# Antibody Fv variants against a DUF4254 domain-containing protein

The target is a DUF4254 domain-containing protein: MNPTNATSGNDELEAAVSHLWREYEQAPFPAGLRGAERADIDLVLLDADIAGCVSTWLSRGGSLDDWRRGVLHRRITDLDRILPVLGAMDDAPYWQRLHRLSCLVSGVDPRPTK

The starting Fv, with each chain numbered sequentially (H: heavy, L: light, target residues unprefixed): VH: QVQLQESGPGLVKPSETLSLTCTVSGFLIRNNHWHWVRQAPGKGLEWLGVINVSIGPLYNTPFTSRLTISVDTSKNQFSLKLSSVTAADTAVYYCARLSLLGEDHWGQGTLVTVSS VL: EIVLTQSPDFQSVTPKEKVTITCRASQSISNFLHWYQQKPDQSPKLLIKHASESVSGIPSRFSGSGSGTDFTLTINSLEAEDAATYYCQQDLQTLYTFGQGTKLEIK

Predicted starting complex, target first:
């Protein structure tokens, strides 16, 4: 491993997350989904938890405390459940971006789930 | 509209267990972060702990041996038990929902007095 | 433990004046500093999140600044209804902590 390369201090990873985060910030929450659930998951709360974890990770320079790490792992599982059941009007790109952000921050390889 | 309401006895004898319940409406308990905060008379706010159904509870360090926070998903409630209370545990107890993006909802608070 | 120390503990202030309240953290907490208002016999209410971020429904006369260890809450053109105790709170660490509070009295 390159001596300057560490998981919590990886400048390339932080740059990738920052870039997607700026795209996330510019994308409005899908208007038709306020108050909606998919697979028994409240979408506003899912969005808020992931955004809170990603913004924290960026502010901490690439790390999370144990509580937020636990939240993020659970919400990746939730995203895996909702992505296959999104309808045509549910703005799938919005949720796909959240999924990629979550995987990058958690250290999970961002691969599609079936 | 999200509402939180604390309930429980207002008077507890020393050495006994203080027990409170927070009833939640407007959100399902299973997807949120639920906190207990207390305030002794004339004093500041003291964070006691948090629970999330999927993660379990986390307690402030001084309370780890005496505090239990639990959830009843069927009643949409979460609860606090504080054992071996003394006069120092006299306080207004608040339940709260504090989101990771900085949204807050608070109960109105309930005074619990520890007295012989 | 991250300790938050507020200044002043108490201040008597005149309506329409600008008021500043400070919070100092015992170690850097980046922007993980939030401000709450608590009026007498009421629950706390969030005023400012992440040091300077506005909260929906909060009057624009409330603003926050700072990062790292030194933070300020500012109330521009104080109103009588702003008589309250103000708390800073950090959540950089999961074990949340509050400052000791600053009580503002009007007149």

Every structure and effect on binding described here is computed, not measured.

1. In the starting design, the first incumbent, L:Leu92 rests against Arg60, while L:Thr94 hydrogen-bonds to Asp65 and touches Trp67. What do L:Leu92Trp and L:Thr94Arg do together? Result: Computed binding goes down sharply. The mutant has no reliable pose. The larger side chains may crowd the interface, though neither can be blamed alone.

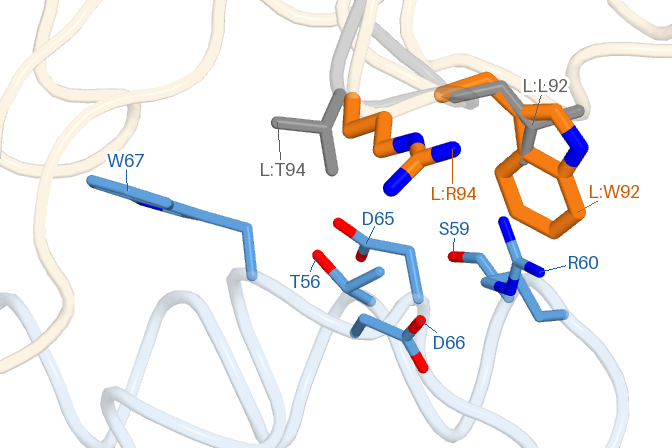
L:Leu92Trp and L:Thr94Arg overlaid on the earlier pose, with old side chains gray, new ones orange, and target Thr56, Ser59, Arg60, Asp65, Asp66 and Trp67 blue. These views use one predicted model apiece and draw its polar contacts as dashes; the text counts only contacts that most of the models share.

2. H:Ile55 lies against Trp67, Gly70 and Val71, and H:Arg97 grazes Leu45. What follows from H:Ile55Trp with H:Arg97Glu? Result: Computed binding falls far, and the Fv cannot be placed with confidence. Either a bulky ring against the target helix or the charge reversal could be responsible.

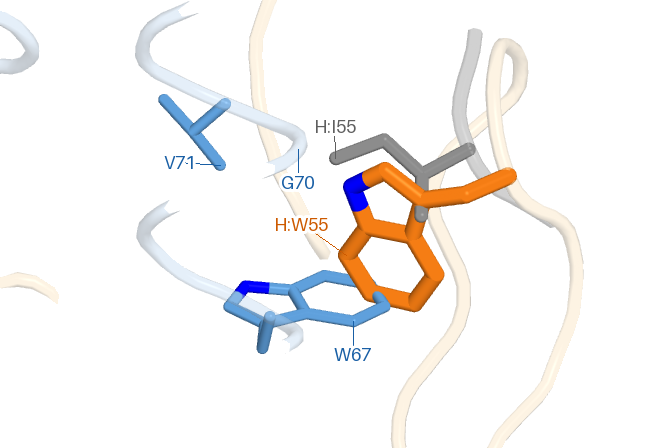
H:Ile55Trp overlaid on the earlier pose, with Trp67, Gly70 and Val71.

3. H:Leu58 touches Trp67. How does H:Leu58Tyr fare? Result: Computed binding goes down. The pose is uncertain, so contacts cannot explain the loss.

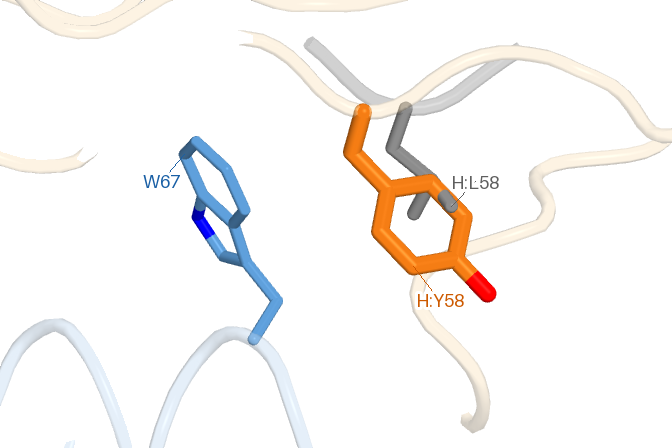
H:Leu58Tyr beside Trp67.

4. L:Phe32 sits against Thr56 and Ser59. Does L:Phe32His matter? Result: Computed binding holds about level, and the incumbent stays. The histidine touches Ser55 and Thr56 and hydrogen-bonds to Ser59, while H:Asn31 bonds to the Asp40 backbone. H:Asn52 loses its packing with Trp67 and H:Ser54 with Arg74, so gains and losses may cancel.

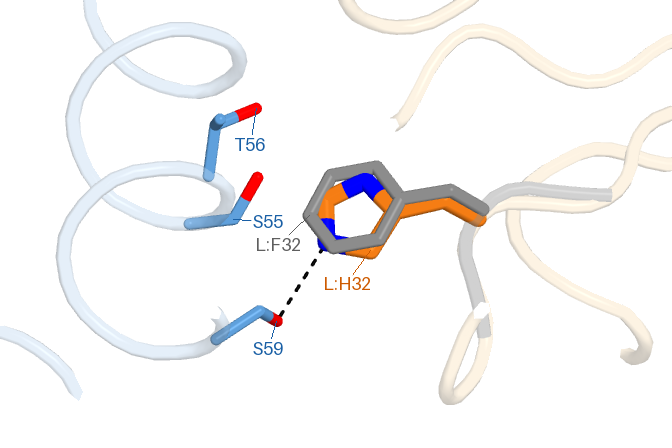
L:Phe32His with Ser55, Thr56 and Ser59, the old binder overlaid on the new pose.

5. H:Asn32 brushes Leu45, and H:Ile55 covers Trp67, Gly70 and Val71. What about H:Asn32Val plus H:Ile55Met? Result: Computed binding drops steeply, leaving no dependable pose. Flexible methionine may fit the helix less well than branched isoleucine, but the two changes are not separated.

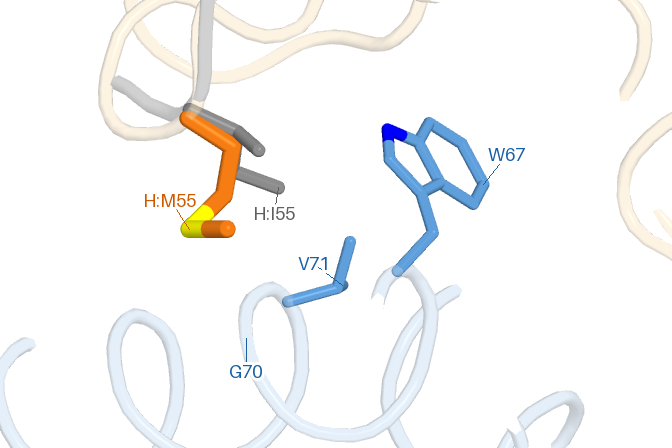
H:Ile55Met with Trp67, Gly70 and Val71.

6. H:Leu101 meets Ala48, Ala51 and Gly52. What if H:Leu101Val accompanies H:Ile55Phe, at the position facing Trp67, Gly70 and Val71? Result: Computed binding goes far down, and the pose is unresolved. Valine may fall short of its patch of small residues, or phenylalanine may be too bulky.

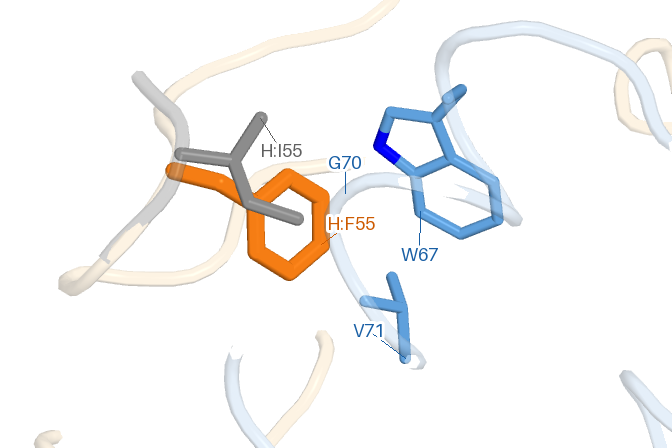
H:Ile55Phe with Trp67, Gly70 and Val71.

7. H:Leu98 has no steady contact with the target. What does H:Leu98Met do? Result: Computed binding goes up, and this mutant becomes the incumbent. Methionine makes no steady contact either, so the effect is presumably indirect, perhaps through the shape of CDR-H3.

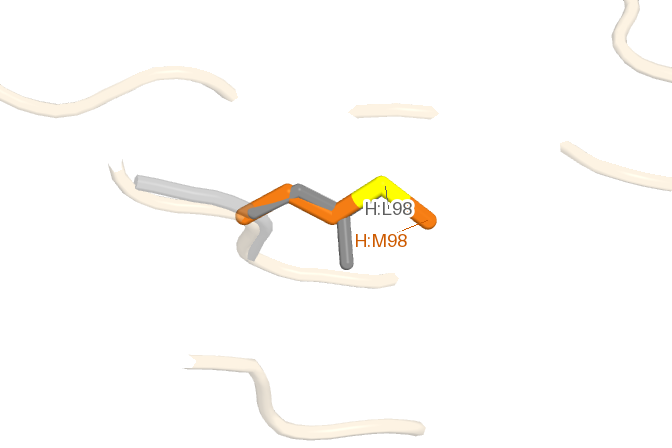
H:Leu98Met, with no target residue close enough to draw.

8. L:Glu53 also lacks a steady target contact. What comes of removing its charge with L:Glu53Gln? Result: A large fall in computed binding. No reliable pose emerges, and the contacts offer no explanation.

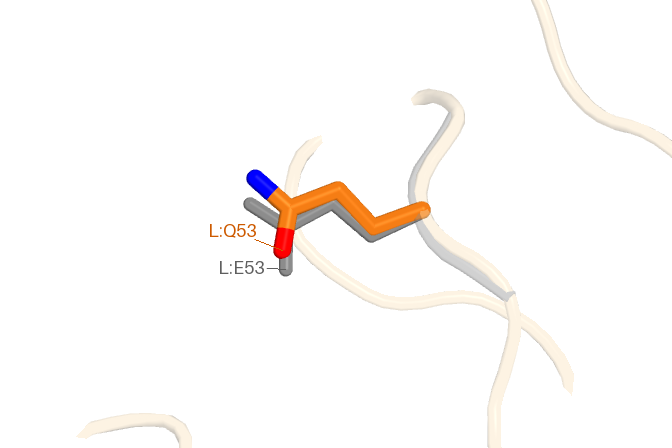
L:Glu53Gln overlaid on the earlier pose, with no target residue nearby.

9. H:Leu28 grazes Glu37, and H:Leu58 touches Trp67. How do H:Leu28Ser and H:Leu58Tyr compare with the incumbent? Result: Computed binding goes down. The serine has no steady contact, the tyrosine still meets Trp67, and H:Ser54 gains a hydrogen bond to Arg74. These shifts do not clearly account for the decline.

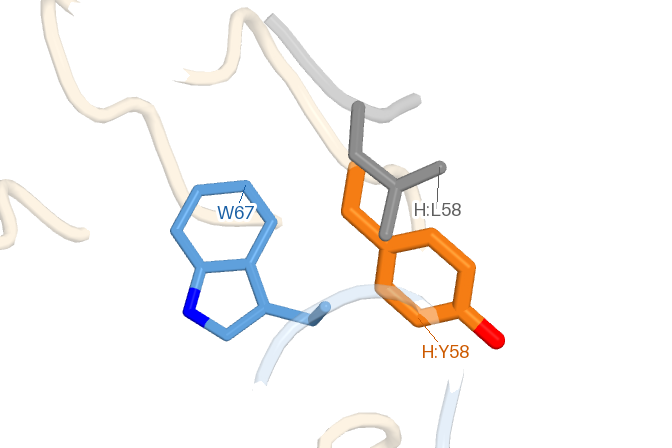
H:Leu58Tyr next to Trp67.

10. Neither L:Glu53 nor L:Leu95 steadily touches the target. What happens with L:Glu53Gln and L:Leu95Pro? Result: Computed binding rises, and both changes join the incumbent. Neither new residue makes steady contact, but H:His33 gains a hydrogen bond to Trp67, L:Gln93 gains one to Arg60, and H:Leu100 reaches Arg68. L:Thr94 loses a hydrogen bond to Asp65, though a backbone bond links them. Only the proline distinguishes this from mutant 8, suggesting that it sets CDR-L3 in a favorable shape.

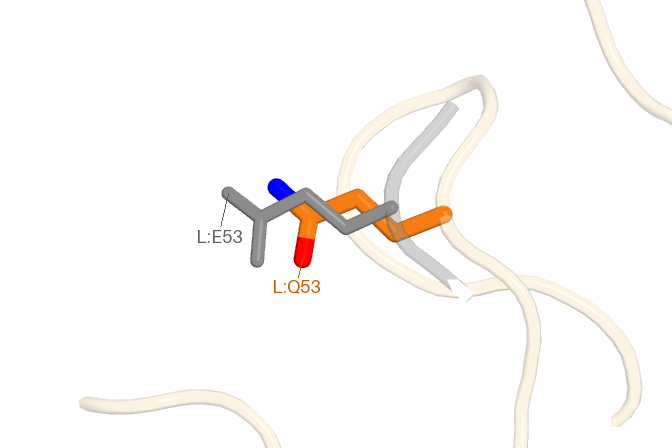
L:Glu53Gln, with no target residue in drawing range.

11. L:Tyr96 makes no steady target contact. What is the effect of deleting its hydroxyl with L:Tyr96Phe? Result: Computed binding goes down sharply. Phenylalanine makes no steady contact either, H:His33 loses its bond to Trp67, and L:Thr94 loses both its Asp65 backbone bond and its Trp67 contact. The hydroxyl may help position these residues.

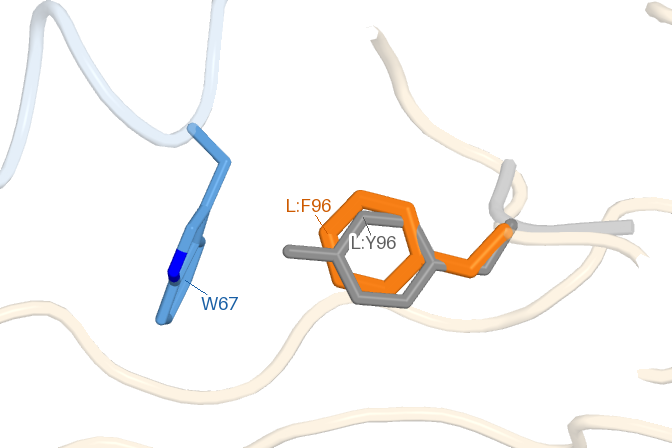
L:Tyr96Phe with Trp67.

12. H:Asn32 brushes Leu45, while H:Leu100 lies against Asp49 and Arg68. What do H:Asn32Tyr and H:Leu100Pro bring? Result: Computed binding is far lower, with no trustworthy pose. Proline may distort CDR-H3, although the tyrosine could contribute.

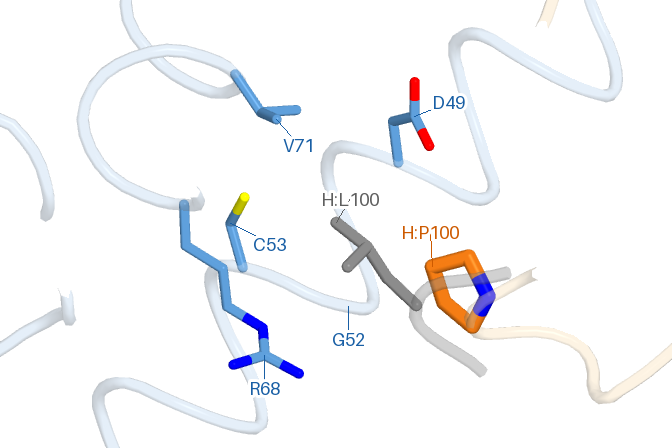
H:Leu100Pro with Asp49, Gly52, Cys53, Arg68 and Val71.

13. H:Asn52 touches Trp67. How does adding a charge with H:Asn52Asp turn out? Result: Computed binding goes down. The aspartate still touches Trp67 and forms a salt bridge with Arg74, while H:Arg30 and H:Asn31 gain hydrogen bonds to Arg74 and Asp40, respectively. However, H:Arg30 approaches the like-charged Arg81, and the bonds from H:His33 to Trp67 and L:Thr94 to Asp65 disappear. These costs seem to outweigh the salt bridge.

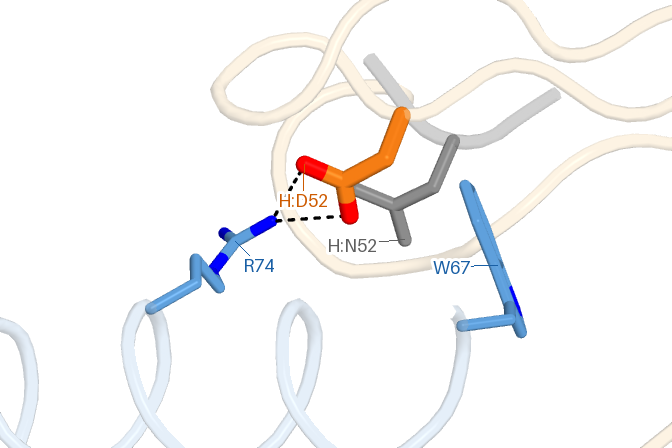
H:Asn52Asp with Trp67 and Arg74.

14. H:Leu58 contacts Trp67. What does shortening it with H:Leu58Val do? Result: Computed binding falls steeply. Valine still reaches Trp67, but the bonds from H:His33 to Trp67 and L:Thr94 to Asp65 are lost. A shorter side chain may let the tryptophan sit differently.

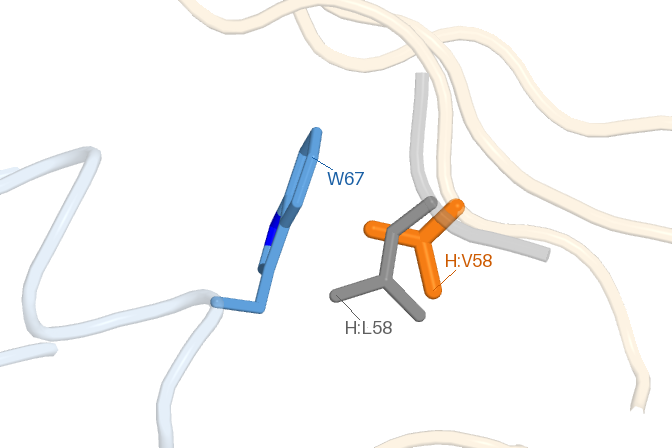
H:Leu58Val beside Trp67.

15. H:Asn32 grazes Leu45, while H:His33 hydrogen-bonds to Asp49 and Trp67 and packs against both and Val71. What of H:Asn32Tyr with H:His33Asp? Result: Computed binding goes far down. The tyrosine and H:Asn31 now meet Leu45, and L:Asp91 forms a salt bridge with Arg68, but H:Asp33 keeps only its Trp67 contacts. H:Leu100 leaves Arg68, H:Leu101 leaves Ala48, and L:Thr94 loses its Asp65 backbone bond. Repulsion between H:Asp33 and Asp49 is plausible, though that change is not tested alone.

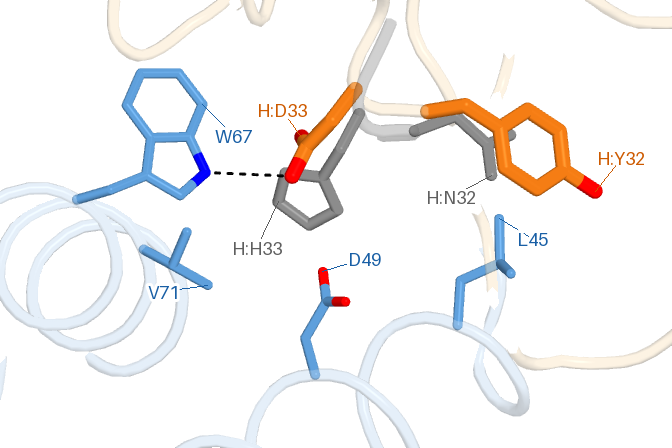
H:His33Asp and H:Asn32Tyr with Leu45, Asp49, Trp67 and Val71.

16. H:Ile55 covers Trp67, Gly70 and Val71, and H:Leu100 meets Asp49 and Arg68. How does H:Ile55Ala with H:Leu100Asn fare? Result: Computed binding drops heavily, and the pose is uncertain. Lost hydrophobic packing at either position may be the cause.

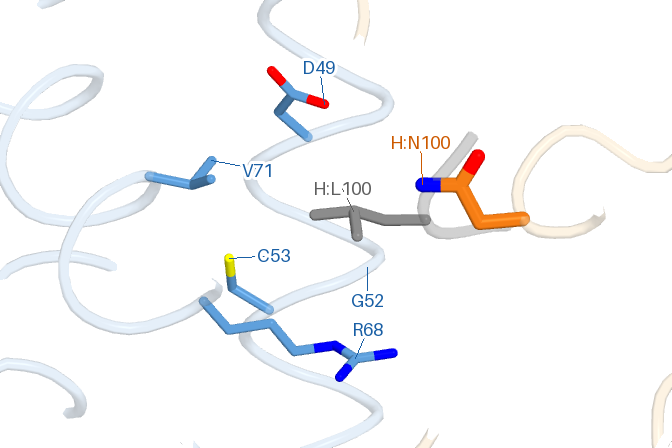
H:Leu100Asn overlaid on the earlier pose, with Asp49, Gly52, Cys53, Arg68 and Val71.

17. L:Thr94 has a backbone hydrogen bond to Asp65 and touches Trp67. What does L:Thr94Asn do? Result: Computed binding goes down by a wide margin, without a reliable pose. Asparagine lacks threonine's β-branch and methyl group, which may matter beside the tryptophan ring.

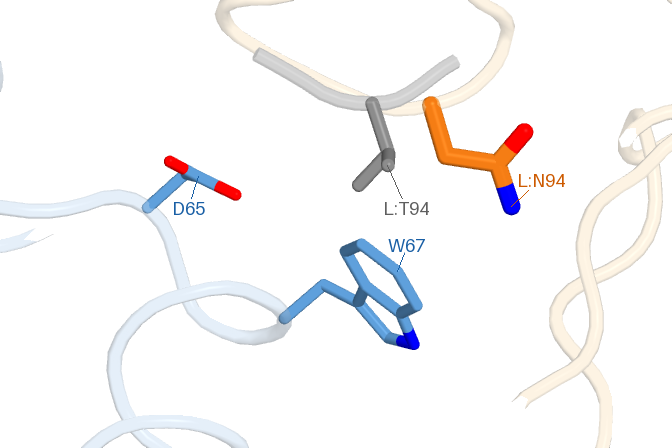
L:Thr94Asn with Asp65 and Trp67.

18. H:Leu58 and L:Thr94 both touch Trp67, and the latter bonds to Asp65. What follows from H:Leu58Tyr with L:Thr94Ile? Result: Computed binding goes up, and both changes are kept. Both new residues contact Trp67, and the Asp65 backbone bond persists. Isoleucine is β-branched like threonine but more hydrophobic, which may suit the ring. The tyrosine accompanies losses in mutants 3 and 9, but on different backgrounds, so neither change can take sole credit.

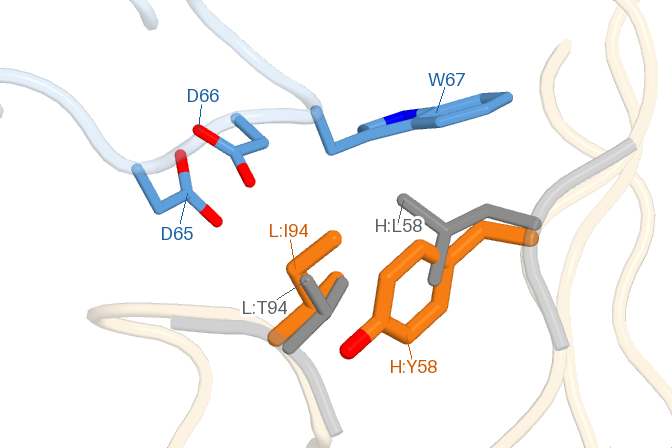
L:Thr94Ile and H:Leu58Tyr with Asp65, Asp66 and Trp67.

Mutant 18 is the best overall, carrying H:Leu58Tyr, H:Leu98Met, L:Glu53Gln, L:Thr94Ile and L:Leu95Pro. Its computed binding is far above that of the start, and its interface is predicted with confidence.

Its sequence: VH: QVQLQESGPGLVKPSETLSLTCTVSGFLIRNNHWHWVRQAPGKGLEWLGVINVSIGPYYNTPFTSRLTISVDTSKNQFSLKLSSVTAADTAVYYCARMSLLGEDHWGQGTLVTVSS VL: EIVLTQSPDFQSVTPKEKVTITCRASQSISNFLHWYQQKPDQSPKLLIKHASQSVSGIPSRFSGSGSGTDFTLTINSLEAEDAATYYCQQDLQIPYTFGQGTKLEIK

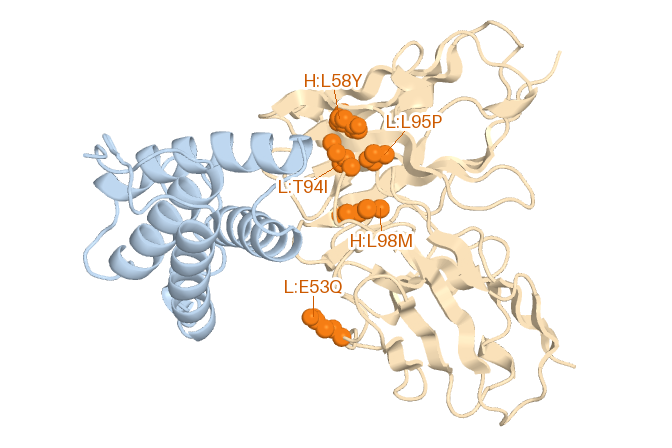
The final complex, target pale blue and binder pale orange, with side chains that differ from the start as orange spheres.

The predictions favor a binder that surrounds Trp67 with H:His33, H:Val50, H:Asn52, H:Ile55, H:Tyr58 and L:Ile94. They prefer histidine at H:33, bridging Asp49 and Trp67, a neutral amide at H:52, and a branched aliphatic side chain at H:55. Tyrosine at H:58 appears in a gain only alongside isoleucine at L:94. Leucines at H:100 and H:101 cover the neighboring helical surface, and L:32 accepts phenylalanine or histidine. Polar contacts add to this packing, with H:Arg30 pairing with Glu37, L:Gln93 bonding to Arg60, and CDR-L3 making backbone bonds to Asp65 and Arg68. Behind the contacts, the predictions favor H:Met98, L:Pro95 and L:Tyr96.

They disfavor valine at H:58, asparagine at L:94 and phenylalanine at L:96. Replacing H:His33, H:Ile55, H:Leu100 or H:Leu101 also looks costly, though that evidence comes only from paired changes. Neither mutant that gains a salt bridge while losing established hydrogen bonds improves computed binding.